# A minibinder on the N-terminal helix of a bacterial acetyltransferase

The starting design was a helical minibinder of 66 residues, set against the N-terminal helix of a bacterial acetyltransferase and the loops beside it.

Target sequence: MRNAIKYLLKTVRGYPTNFVHKTAILEKKELITIRQNAEVQEYVIIRTFENPVSIGEFTQINPFTVIYGGSGVSIGNNVMIAPHCMIAAGDHNYKQTERPMRFAGSISKGPVIIEDNVWIGANCTITSGVRIGKDAVVAANSVVTKDVNPYEIVGGVPAKLIGDRKIKKT

Starting binder sequence: MIDVDFEEFAEMMEKTKSRELKALMSFVLYVVRSGEFKELPEEERDEIERFAMLLYLRAKREAYRQ

Computed backbone of the complex, before any changes:
């Protein structure tokens, strides 16, 4: 048994500490941090521009989710982002009317911050400047345009408070 | 600290078709079910448990694709 344990530890220490599926697209990897035991699944797209995207430990980014880095994206530990989500930390400048929007540059309300132990349901959109507090839940098919307090459950388009996880059993 | 449910881990291993992944999972189970595992330094137990979680998540994902 002692030799088996030593061999297993050697194997563990030589194994990649996170998982990034080969179909995932990570652009400007120098601005992307993926912590240990995080998973980036099939067909995920992470596009940074000038600001970093960080993904915390044990966080799972499920298939077909797109992260547009814009003003930056910070995703904490133990976050689960279900398939087909869009995290958009930037916009085209629609507030000017002199040029076509495709040539008018970008604006942003600020970075997207998703704190620890958040669960984002499938097919959600998180817009720039939003902070989703720790332990919150975003129901599937939601568009989150405002901050979410810790432990809150939100849903809908635009997302609204629909519950709170702070229910104690006696 | 990582709380791995090794009963659930074993069930997932049985569903795994990848020979390499199944072999790694089987090896982890062999070690963690030994009396000597609990006597390891906490740091080494944590390393093995983190590895177990990585393998479990990889196996779970592959099972959904089949």
């Amino acid at each position: 048994m002692r030799n088996a344990i030593k061999y297993l530890l050697k194997t563990v220490r030589g194994y990649p500490t996170n998982f990034v599926h080969k179909t995932a697209i990570l652009e400007k990897k120098e601005l992307i941090t993926i912590r240990q035991n995080a998973e980036v699944q099939e067909y995920v797209i992470i596009r940074t521009f000038e600001n970093p995207v960080s993904i915390g430990e044990f966080t799972q980014i499920n298939p077909f989710t797109v992260i547009y880095g814009g003003s930056g994206v910070s995703i904490g530990n133990n976050v689960m982002i279900a398939p087909h989500c869009m995290i958009a930390a930037g916009d085209h400048n629609y507030k000017q009317t002199e040029r076509p929007m495709r040539f008018a540059g970008s604006i942003s309300k600020g970075p997207v911050i998703i704190e620890d132990n958040v669960w984002i349901g499938a097919n959600c959109t998180i817009t720039s400047g939003v902070r989703i507090g720790k332990d919150a839940v975003v129901a599937a098919n939601s568009v989150v345009t405002k901050d979410v307090n810790p432990y809150e459950i939100v849903g809908g388009v635009p997302a609204k408070l629909i519950g709170d996880r702070k229910i104690k059993k006696t | 600290m990582i709380d791995v449910d090794f009963e659930e881990f074993a069930e997932m291993m049985e569903k795994t078709k990848s020979r390499e992944l199944k072999a790694l999972m089987s090896f982890v189970l062999y070690v963690v079910r030994s009396g000597e595992f609990k006597e390891l330094p906490e740091e080494e137990r944590d390393e093995i448990e983190r590895f177990a979680m990585l393998l479990y998540l990889r196996a779970k994902r592959e099972a959904y694709r089949q």

From the binder's second helix, F27, V28 and V31 gathered around target L8, joined by I48 and F51 from the fourth helix. Binder E44 and E47 formed salt bridges with target R13. Farther along, the fourth helix passed target Y15 and brought R61 up to target F19, Q41 and E42.

All structures and binding outcomes here came from a prediction model, not from measurement. Each variant was made from the template, the best design up to that point, and compared with it. Substitutions were always in the binder, and were carried forward only when a variant became the template.

## The loop around target Y15

The first variant changed Y to R at position 30 and L to R at position 54. Y30, in the second helix, had rested on target M1, and L54, in the fourth, on target Y15. Predicted affinity increased sharply, and this became the template.

R30 only grazed target M1. R54 kept the contact with target Y15, extended to T17, Q36 and N37, and hydrogen-bonded to N37 and the T17 backbone. Nearby, binder R50 gained bonds to target N37 and E57, and R61 paired with target E39. Arginine's long stem and polar tip seemed suited to this partly aromatic, partly polar site, though this variant alone could not separate the two substitutions.

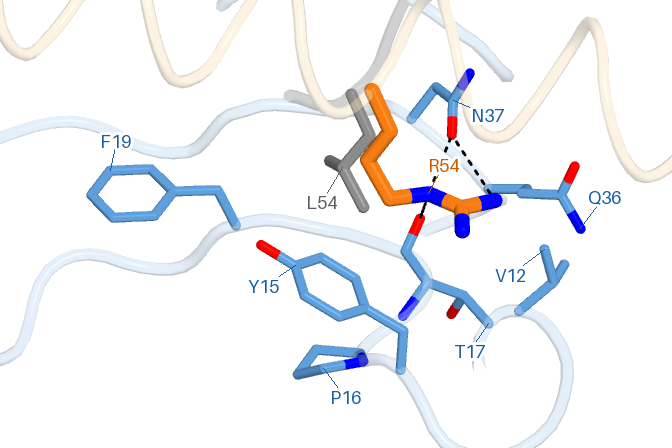
L to R at position 54 near target Y15, T17, Q36 and N37, with the old side chain gray, the new one orange and target residues blue. Dashes in these pictures mark polar contacts in a single prediction; the text counts only contacts that most of the models share.

## Along the fourth helix

E to M at position 44 replaced a glutamate that lay against target L9 and paired with R13. Computed binding went down. Methionine still touched L9 but could not form the salt bridge, and removing a negative charge beside the target's arginine may have been the cost.

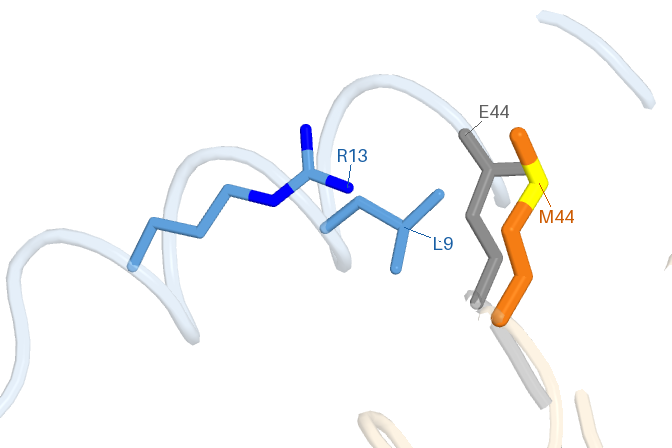
E to M at position 44, beside target L9 and R13.

Binder R58 hydrogen-bonded to target Y15, and the next variant changed R to Q at position 58. Predicted affinity was essentially unchanged. Glutamine made a hydrogen bond to the same residue, suggesting that a positive charge was unnecessary here. The bridge from binder E44 to target R13 also disappeared, so that bond looked dispensable in itself.

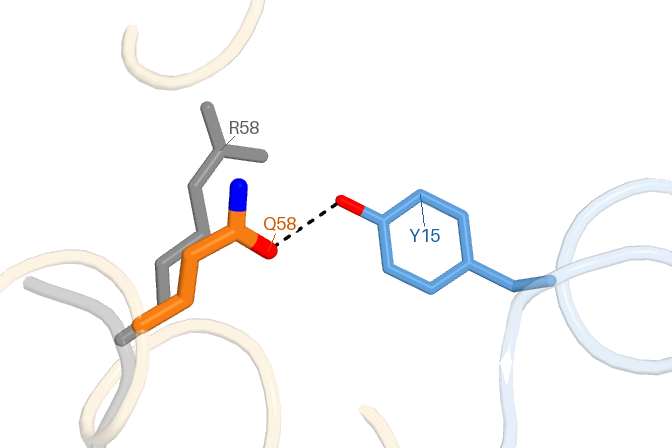
R to Q at position 58, beside target Y15.

E to M at position 44 was then combined with R to H at position 50. E44 had contacted target L9 and R13, while R50 had hydrogen bonds to target Q36 and N37 and a salt bridge to E57. The pair was predicted to bind more weakly. H50 kept the backbone hydrogen bond with N37 and leaned on target Q36 and F58, but both positions lost their salt bridges. Since M44 was unfavorable alone, the histidine's share was unclear.

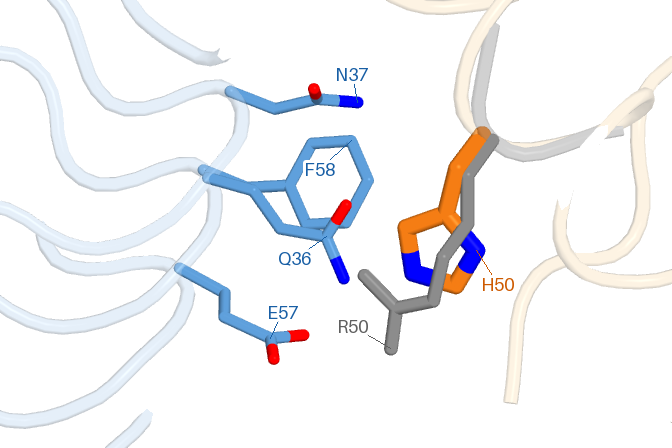
R to H at position 50, among target Q36, N37, E57 and F58.

Another variant paired I to A at position 2 with R to S at position 54. I2 had touched target F58 from the binder's opening loop, and R54 had spanned target Y15, T17, Q36 and N37. Predicted affinity decreased. A2 made no lasting contact, and S54 retained only a hydrogen bond to N37. Either shortened side chain could have been responsible.

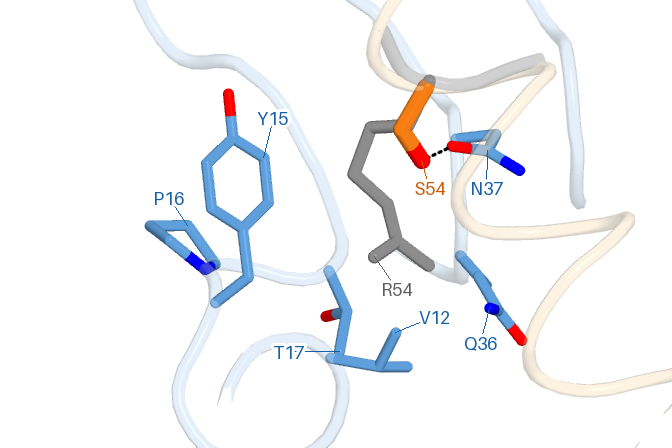
R to S at position 54, near target Y15, T17, Q36 and N37.

## The target's N-terminus and nearby polar contacts

R to Y at position 30 restored the starting residue where arginine had just brushed target M1. Computed binding held level, and the template kept R30. The tyrosine settled back onto M1 to no evident benefit. Because this variant differed from the starting design only by R54, it assigned the earlier gain to that arginine.

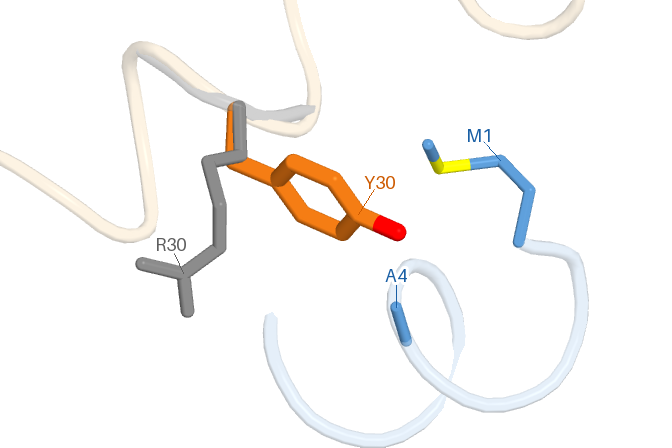
R to Y at position 30, near target M1 and A4.

On the fourth helix, E to D at position 47 shortened a side chain that touched target L9 and paired with R13. Predicted affinity stayed about the same. D47 made only a glancing contact with target V12, and neither it nor binder E44 bridged to R13. Both residues remained acidic, so nearby negative charge may have mattered more than a particular salt bridge.

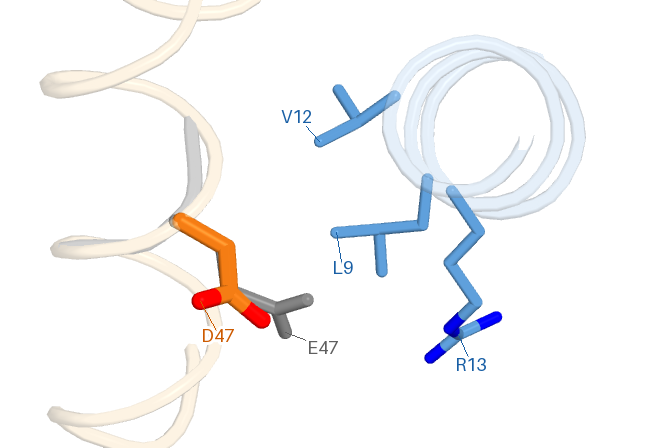
E to D at position 47, near target L9, V12 and R13.

R to K at position 50 kept the positive charge on a residue bonded to target Q36, N37 and E57. This variant was predicted to bind more weakly. Lysine merely lay against Q36, without the hydrogen bonds or the salt bridge, and binder E47 slipped off target L9. Arginine's broad guanidinium group probably reached partners that a single amino group could not.

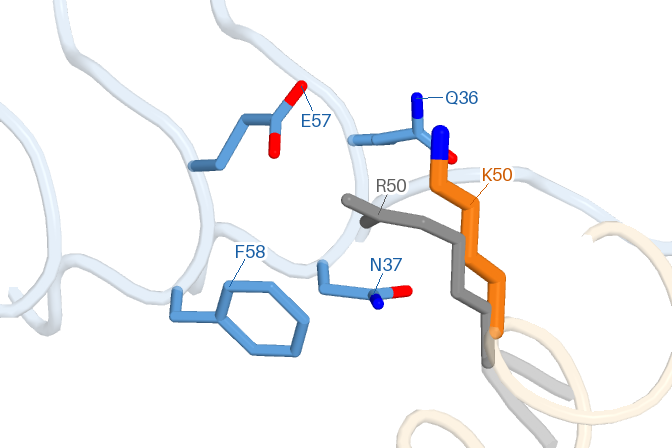
R to K at position 50, among target Q36, N37, E57 and F58.

In the binder's third helix, E36 rested on target M1. With E to N at position 36, computed binding went down. Asparagine touched M1 too, so the contacts did not explain the decline.

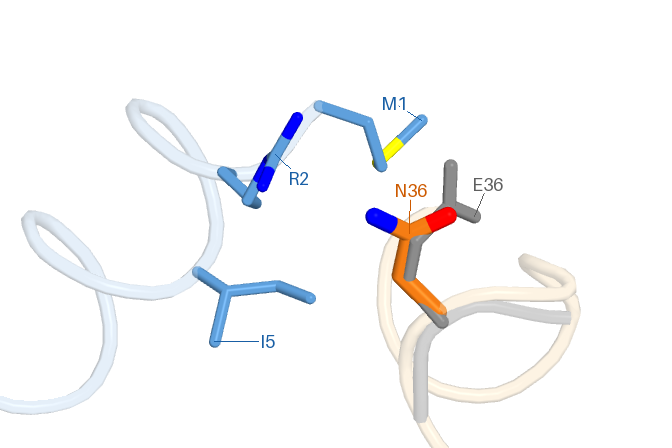
E to N at position 36, near target M1, R2 and I5.

## Target L8, L9 and the adjoining loops

E to Y at position 47 came together with R to S at position 54. The glutamate had met target L9 and R13, and the arginine target Y15, T17, Q36 and N37. Predicted affinity decreased steeply. Y47 only skimmed L9, V12 and R13, while S54 hardly reached Y15 or N37. Binder L57 picked up target N37, but binder E44 lost its bridge to R13. Loosening two stretches of the interface at once plausibly accounted for the size of the drop.

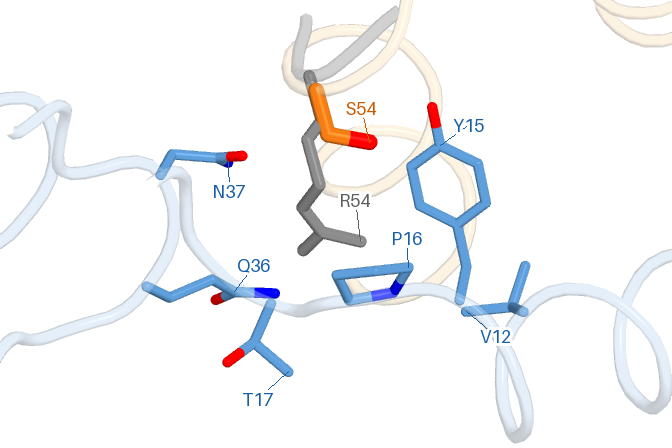
R to S at position 54, with target Y15, T17, Q36 and N37 nearby.

I to F at position 48 altered a residue in the hydrophobic center, against target L8 and L9. Computed binding fell a long way. F48 touched only L8, binder V28 and F51 both lost that leucine, and binder E47 lost L9. The rigid ring was probably too bulky, prying its neighbors away from the target helix.

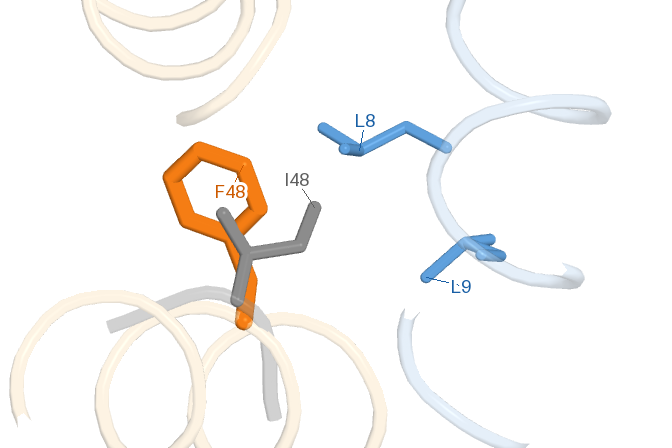
I to F at position 48, against target L8 and L9.

Next came R to E at position 30, at the fringe of target M1, with R to M at position 54, where arginine bonded to target T17 and N37. The design was predicted to bind much more weakly. E30 lay on M1. M54 touched target Y15 and N37 without hydrogen bonding, and binder E47 and L55 lost target L9 and Y15, respectively. Methionine's lack of a polar tip was a likely factor, although E30 may have contributed.

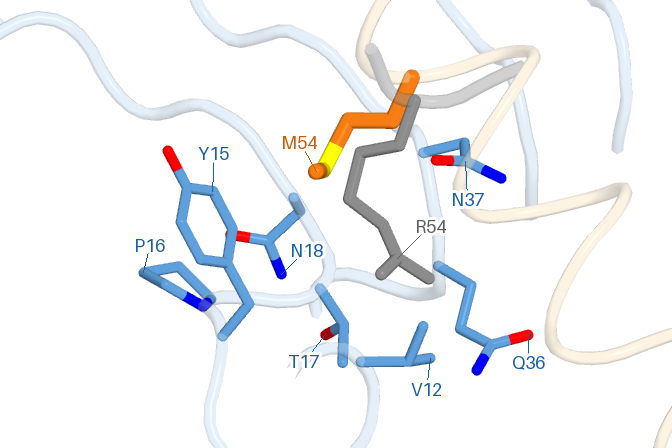
R to M at position 54, near target Y15, T17, Q36 and N37.

R to W at position 54 was tested alone, again replacing the arginine that linked target Y15, T17, Q36 and N37. Predicted affinity decreased. Tryptophan spread over target Y15, N18, F19, N37 and E39 and hydrogen-bonded to the P16 backbone, while binder R50 and L57 gained target F58. However, the bonds from position 54 to T17 and N37 vanished, as did the one from R50 to N37. Broad contact apparently could not replace that polar network.

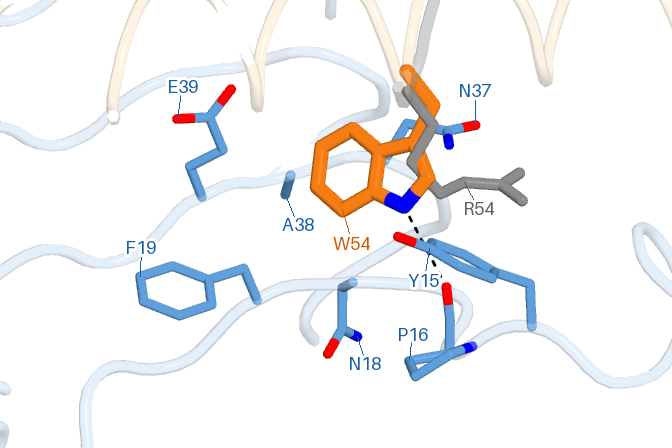
R to W at position 54, among target Y15, P16, N18, F19, N37 and E39.

R to E at position 54 and L to A at position 55 changed adjacent residues that both lay on target Y15, with R54 also bonding to T17 and N37. Computed binding went down sharply. No reliable bound arrangement emerged, leaving no contacts to interpret. The reversed charge, the smaller hydrophobic side chain or both could have been at fault.

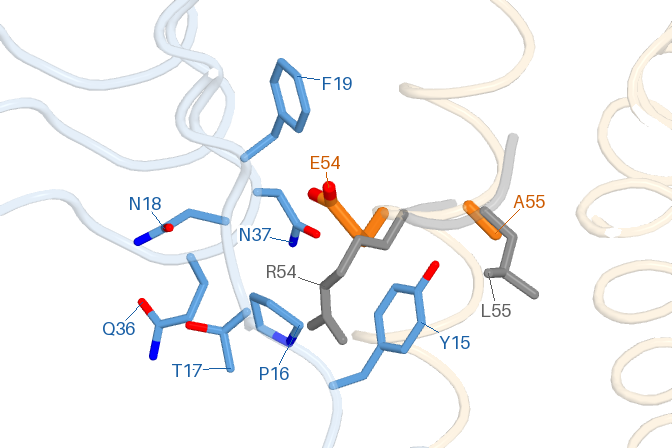
R to E at position 54 and L to A at position 55, near target Y15, T17 and N37.

V to M at position 31, over target I5 and L8, was paired with R to H at position 54, in the site lined by target Y15, T17, Q36 and N37. Predicted affinity decreased greatly. M31 added target A4, and H54 preserved the hydrogen bonds to T17 and N37. Yet H54 no longer reached Q36, and binder E47, R50 and L55 lost their links to target L9, N37 and Y15, respectively. Either substitution may have shifted the fit, and those preserved bonds were evidently not enough.

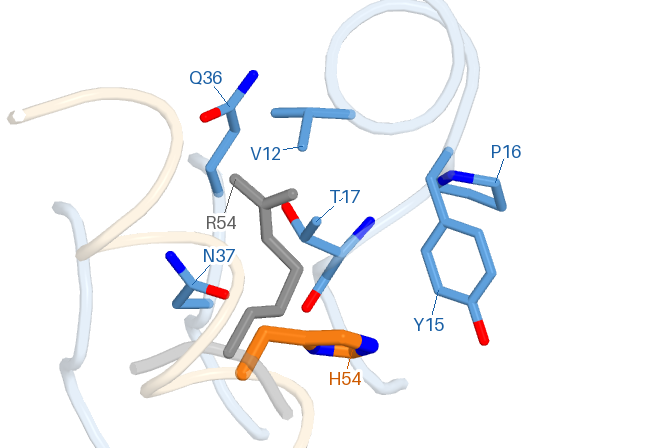
R to H at position 54, near target Y15, T17, Q36 and N37.

## The patch around target F19 and E39

Late in the fourth helix, R61 lay on target F19 and formed a salt bridge with E39. After R to V at position 61, computed binding dropped heavily, and the model could not place the binder with confidence. A short, uncharged side chain presumably could not serve both the aromatic ring and the acid.

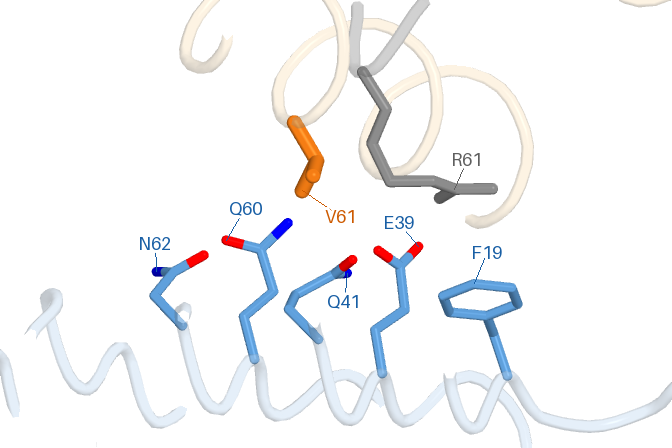
R to V at position 61, near target F19, E39 and Q41.

R to A at position 61 removed the same partner of target F19 and E39, alongside R to H at position 65, where a loop arginine paired with target E42. This variant was predicted to bind far more weakly. A61 scarcely touched target Q41, and H65 rested on target E42 and P63 with no salt bridge. Binder R58 moved onto F19, while R50 and R54 lost their backbone bonds to target N37 and T17, respectively. Given the valine result, losing R61 might have been sufficient, but H65 was never tested alone.

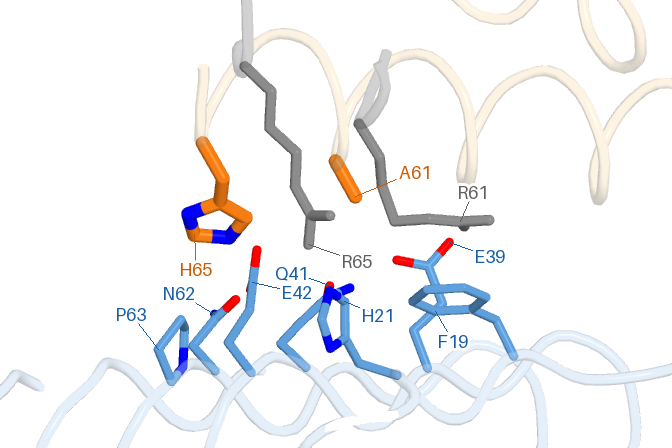
R to A at position 61 and R to H at position 65, near target F19, E39, Q41, E42 and P63.

## The binder's first helix

F to Y at position 6 added a hydroxyl to a residue with no persistent target contact. Predicted affinity increased, and the variant became the template. Y6 also stayed clear of the target, so the contacts offered no explanation. An effect on the binder's own fold was one possibility.

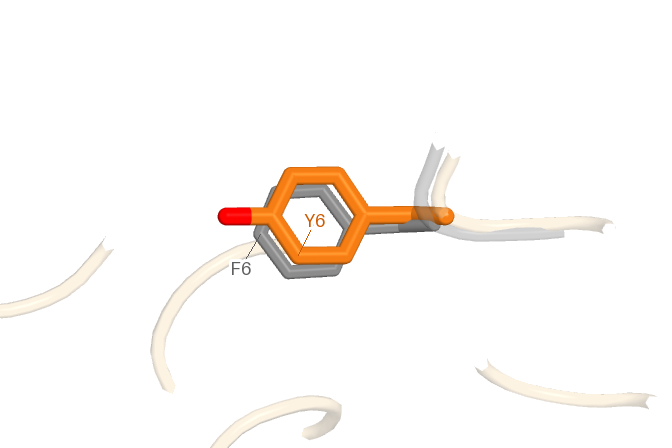
F to Y at position 6, with no target residue close enough to be drawn.

## The complex and the target's preferences

That variant was the best overall, carrying F to Y at position 6, Y to R at position 30 and L to R at position 54. It had a confidently modelled interface and was predicted to bind much more tightly than the starting design.

Final binder sequence: MIDVDYEEFAEMMEKTKSRELKALMSFVLRVVRSGEFKELPEEERDEIERFAMRLYLRAKREAYRQ

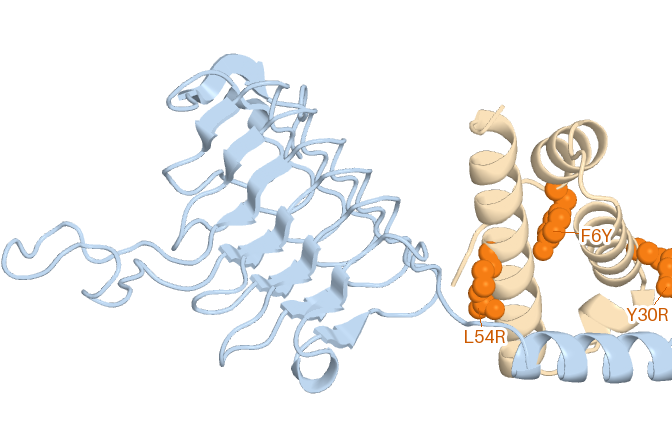
The whole final complex, with the target pale blue, the binder pale orange and side chains that differ from the start shown as orange spheres.

The predictions favored a snug hydrophobic patch around target L8, supplied by binder F27, V28, V31, I48 and F51, with isoleucine much preferred to phenylalanine at position 48. Beside it, they favored arginines along the fourth helix: R50 for target Q36, N37 and E57, R54 for target Y15, T17 and N37, and R61 for target F19 and E39. Every variant that replaced one of these lost predicted affinity, although many carried a second substitution.

Elsewhere, the predictions preferred glutamate at binder positions 36 and 44 and tyrosine at 6, and accepted either acid at 47, arginine or tyrosine at 30, and arginine or glutamine at 58. They argued against crowding the hydrophobic center, removing negative charge near target R13, and trading the fourth helix's anchoring arginines for side chains that kept only their charge or their bulk.